# Designing a minibinder for the SPOR domain of stage II sporulation protein B

The target was the SPOR domain of stage II sporulation protein B from Bacillus subtilis.

Target sequence: EGTYKTYAVQAGKFSNEKGAETLTEQLTEKGYSAVSLSKDDGYTYVIAGLASEKEVSQQLGQVLIDSDFEAWGGKE

Starting binder sequence: SPKILELEVSKKTHEIFKEADKELRKLIKILKTSTDKKERAEAFAKIQKIQKKLFKAVVEDFKNQGLSGDPFQVVYFRLPNN

All structures and effects on binding were computed, not measured.

## The binder's strands and nearby loops

K32L/V74H/L79T was predicted to have little effect on binding. Binder Lys32 had touched target Val63, Val74 had rested on target Glu21 and Thr24, and Leu79 had lain against target Leu37 and Lys39 while pairing backbones with Ser38. The new residues kept none of these contacts, which suggested that they were dispensable. The starting design remained the template, the best design so far and the basis for the next mutant.

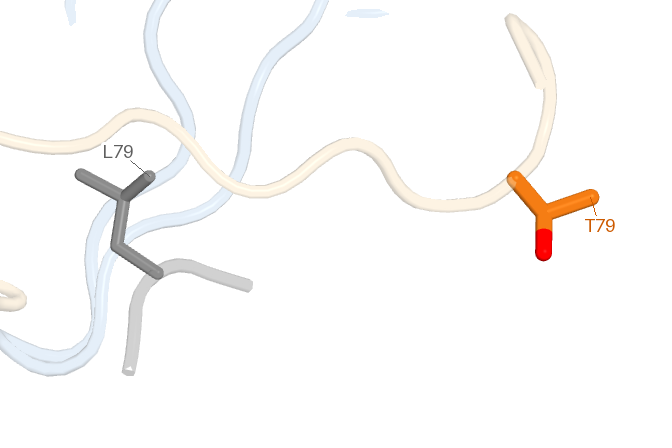
L79T, with the old binder laid onto the new pose, the old side chain gray and the new one orange; target residues, blue in other close-ups, are too distant to appear. Only one of the repeated predictions is pictured each time, with dashes for its possible hydrogen bonds; the discussion ignores those that don't recur across predictions.

The L5W mutant was expected to bind about as avidly as the template. Tryptophan kept the first strand's backbone hydrogen bond to target Ala8, added one to Gln10 and reached Leu37, Lys39 and Ile47. Binder Pro2 meanwhile left target Gly61 and Ile65, perhaps offsetting the gain. Leucine stayed.

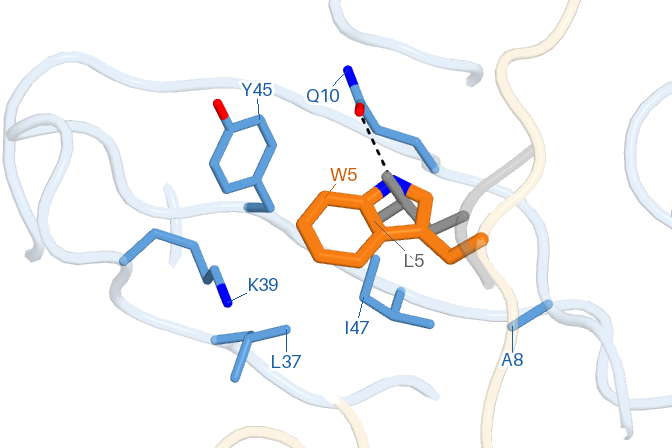
L5W with target Ala8, Gln10, Leu37, Lys39, Tyr45 and Ile47.

Introduced into this binder, F72W/Y76G was a predicted improvement for binding. Binder loop residue Phe72 had made no lasting contact, whereas the larger tryptophan ring lay against target Leu37, Lys39 and Tyr45, plausibly burying nonpolar surface. In the binder's second strand, Gly76 gave up tyrosine's contacts with target Glu17 and Thr44 and paired backbones with Ser36. Neither replacement was tested alone, and both entered the template.

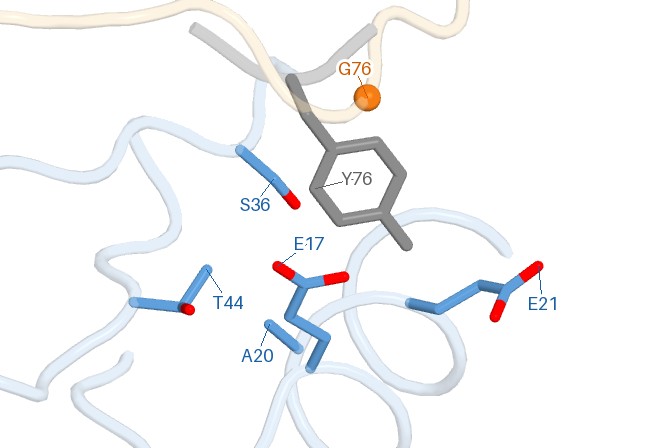
Y76G with target Glu17, Ala20, Glu21, Ser36 and Thr44.

The F44L/W72F variant's affinity was estimated to be lower than the template's. In the binder's second helix, Leu44 still touched target Tyr32 but no longer Val63. Binder Phe72 met target Leu37 and Ile47 but lost Lys39 and Tyr45. Either smaller side chain could have been responsible, and neither was kept.

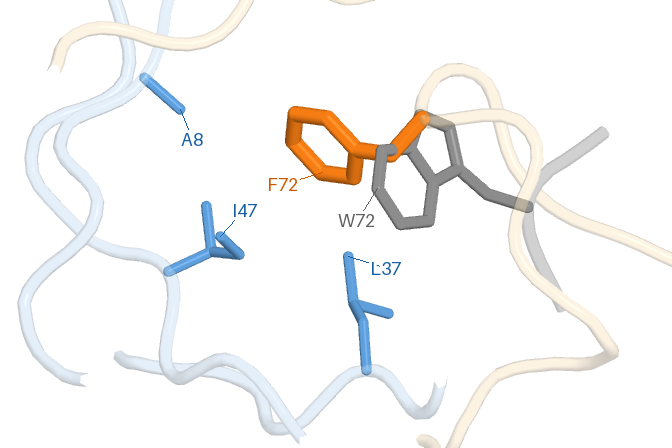
W72F, with the old binder laid onto the new pose, beside target Ala8, Leu37 and Ile47.

In the V59I/V75Y variant, modelled recognition of the target was about equal to the template's. Binder Ile59 made firmer contact with target Val35. Binder Tyr75 hydrogen-bonded to target Glu17 but lost valine's backbone pairing with Ser36, possibly an even trade. The template was unchanged.

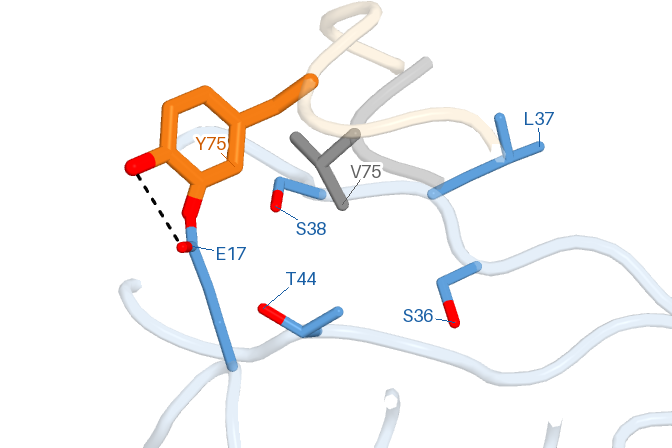
V75Y with target Glu17, Ser36, Leu37, Ser38 and Thr44.

## The second helix and the chain ends

Q48K was predicted to leave binding essentially unchanged. Like the glutamine before it, this helix lysine lay against target Tyr32, and it also reached Gly31 and the backbone of Lys30. Polar contacts at a surface compete with water, which may explain why they added little. Glutamine was retained.

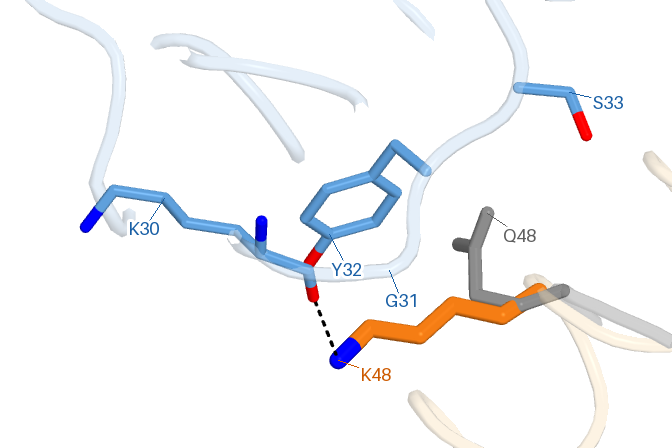
Q48K with target Lys30, Gly31, Tyr32 and Ser33.

The W72T/P80M mutant was expected to bind less avidly than the template. Binder Thr72 lost all of tryptophan's steady contacts. Near the binder's C-terminus, Met80 exchanged proline's site at target Gly31 to Ser33 for one around Glu17, Ser36 to Ser38 and Thr44. Both mutants that removed binder Trp72 had fared worse, pointing to a role for its ring, although each carried another replacement. This pair was dropped.

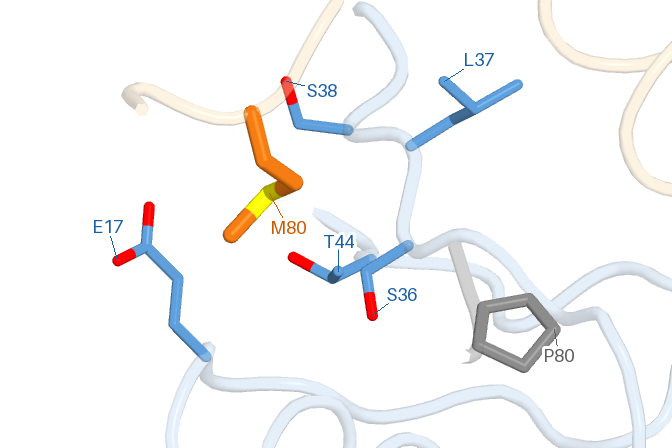
P80M, with the old binder laid onto the new pose, beside target Glu17, Ser36, Leu37, Ser38 and Thr44.

Introduced into the template, K3D/V75Y was a computed setback for binding. Binder Asp3 touched target Gln10 and paired with its backbone just as lysine had, while binder Tyr75 lost valine's hold on target Ser36 and Leu37 and found no stable partner. Since V75Y had been tolerated alongside V59I, the charge reversal was a reasonable suspect, though the contacts at position 3 showed no cause. Neither replacement was kept.

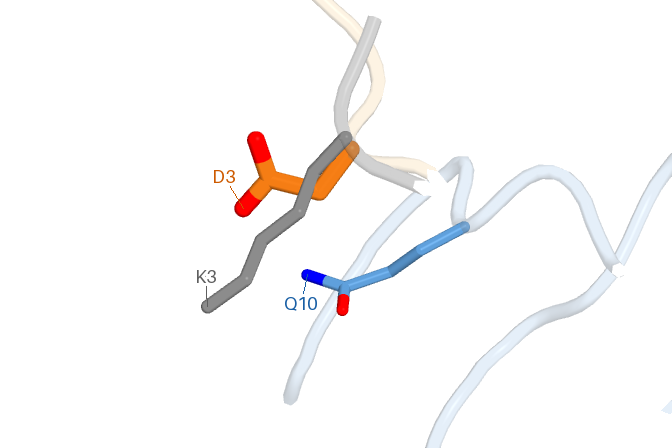
K3D with target Gln10.

The I47F/V74G variant's estimated affinity was close to the template's. Binder Ile47 had only grazed target Leu60, whereas phenylalanine settled against Tyr32, Leu60 and Leu64. Binder Gly74 traded contact with target Leu37 for a backbone hydrogen bond to Ser36. The binder also shifted and lost some first-strand contacts, perhaps cancelling the added hydrophobic burial. The template stood.

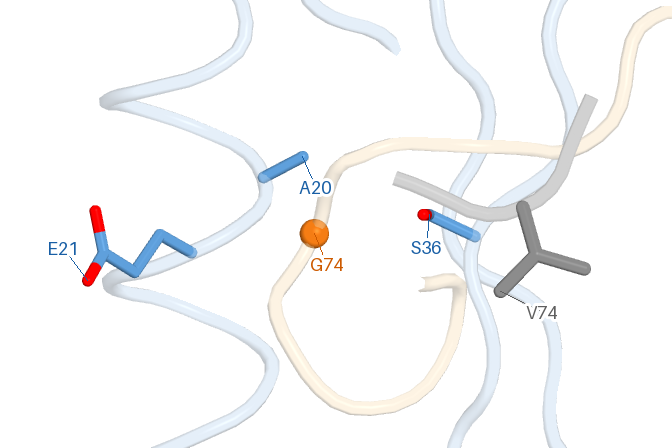
V74G, with the old binder laid onto the new pose, beside target Ala20, Glu21 and Ser36.

In the P2L variant, predicted recognition roughly matched the template's. Near the binder's N-terminus, leucine touched the same target residues as proline, Gly61, Ile65 and Trp72, so this patch seemed to accept either nonpolar side chain. The mutant did not displace the template.

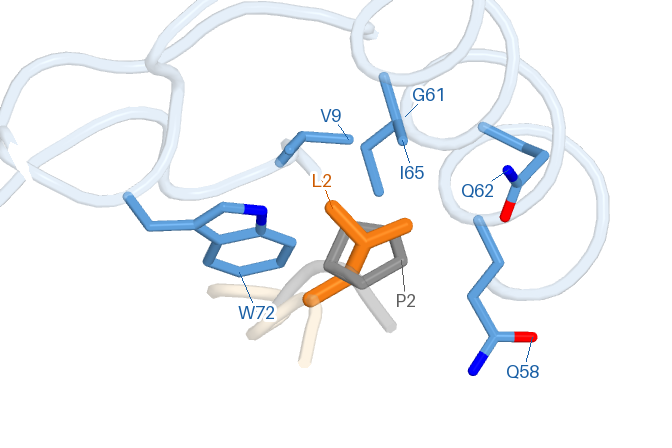
P2L with target Val9, Gln58, Gly61, Gln62, Ile65 and Trp72.

K63R/S68G/R78K had no appreciable effect on computed binding. Binder positions 63 and 68 lacked lasting target contacts before and after. Binder Lys78 preserved arginine's salt bridge to target Glu25, its contacts with Thr24 and Thr28 and its backbone pairing with Ala34, so either positive residue appeared to serve. None of these was carried forward.

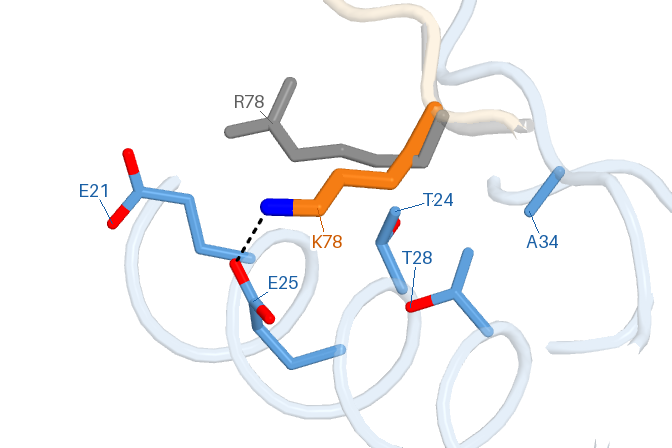
R78K with target Glu21, Thr24, Glu25, Thr28 and Ala34.

## The helical face and the second strand

The F17L/I47W mutant was expected to bind more weakly than the template. In the binder's first helix, Leu17 kept phenylalanine's partners, target Thr6, Leu50, Ala51 and Ser52. Binder Trp47 reached target Leu60, Val63 and Leu64, but the binder moved, and its Leu7 lost contacts with target Thr6 and Ala8. Too much bulk at 47 or too little at 17 could have been the cause. Both were discarded.

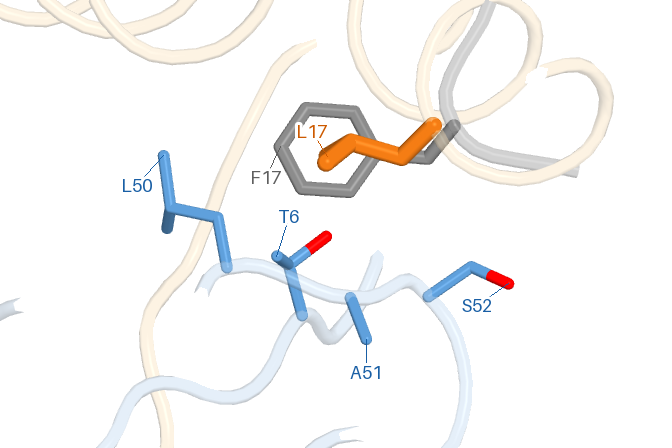
F17L with target Thr6, Leu50, Ala51 and Ser52.

Introduced together, P2L/V74I/G76Y was a predicted gain for binding. Binder Leu2 touched target Gln62 in place of Trp72, and binder Ile74 only brushed target Val35 to Leu37. The restored Tyr76 sat differently than in the starting binder: it kept glycine's backbone pairing with target Ser36 and lay along Glu21, Thr24 and Glu25. P2L alone had been neutral, suggesting that the second strand supplied the benefit. All three joined the template.

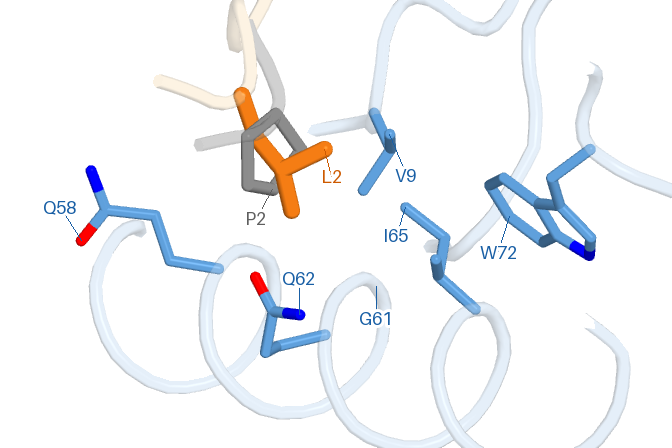
P2L in the triple mutant, with target Val9, Gln58, Gly61, Gln62, Ile65 and Trp72.

The D21I variant's affinity was estimated to be slightly higher than the template's. In the binder's first helix, Asp21 had hydrogen-bonded to target Ser52 and the backbone of Glu53. Isoleucine instead leaned on target Glu53 and Val56. Adding nonpolar contact and removing a negative charge near a glutamate may have just outweighed the lost bonds. D21I was carried forward.

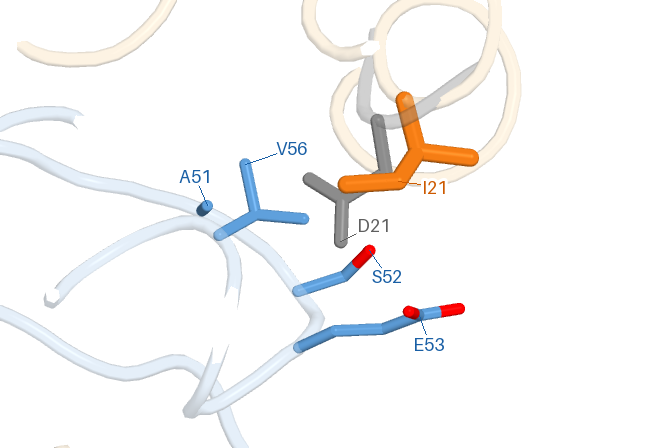
D21I with target Ala51, Ser52, Glu53 and Val56.

In the I74V variant, predicted recognition was far poorer than in the template. Binder Val74 rested against target Leu37, which isoleucine had only skimmed, so the local contacts did not explain the loss. Farther away, binder Phe44 left target Val63 and Ser67, and binder Val9 left target Thr6. Isoleucine may therefore have helped seat the binder as a whole, and it was retained.

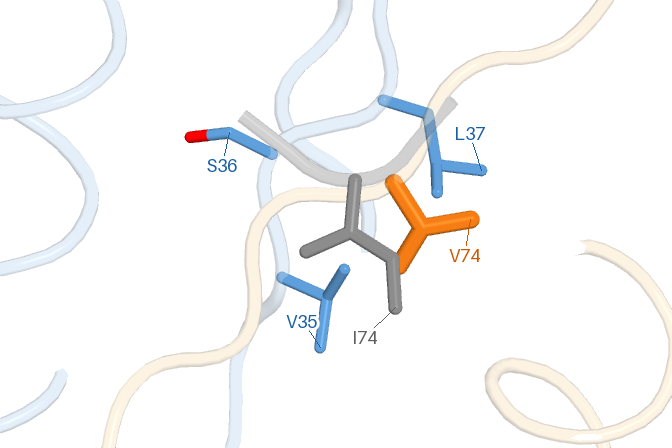
I74V with target Val35, Ser36 and Leu37.

## The whole interface

The best design was the template that took up D21I. It differed from the start by P2L/D21I/F72W/V74I and was predicted to bind far better, with a confidently modelled interface.

Final binder sequence: SLKILELEVSKKTHEIFKEAIKELRKLIKILKTSTDKKERAEAFAKIQKIQKKLFKAVVEDFKNQGLSGDPWQIVYFRLPNN

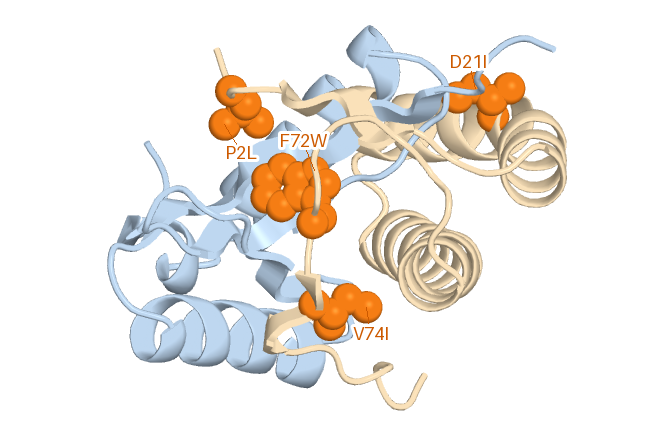
The final complex, with the target pale blue, the binder pale orange and side chains that differ from the start as orange spheres.

The predictions favored a binder that paired backbones with both the target's Tyr4 to Gln10 stretch and its Ser36 to Ser38 strand. Nonpolar helix residues supported this pairing: binder Phe17, Leu54 and Phe55 gathered around target Leu50, while binder Leu24, Ile28, Leu31 and Phe44 followed the target helix from Val56 to Ser67. Most of these were never varied.

Among the tested binder positions, the clearest predicted preference was isoleucine over valine at 74, with a slight one for isoleucine over aspartate at 21. Combined mutants supported, less directly, tryptophan at 72 against target Leu37, Lys39 and Tyr45, and a backbone-paired tyrosine at 76. Proline or leucine served at 2, and arginine or lysine at 78, opposite target Glu25. The predictions argued against returning to valine at 74, and against combinations that shrank binder Trp72, joined Asp3 with Tyr75, or joined Leu17 with Trp47.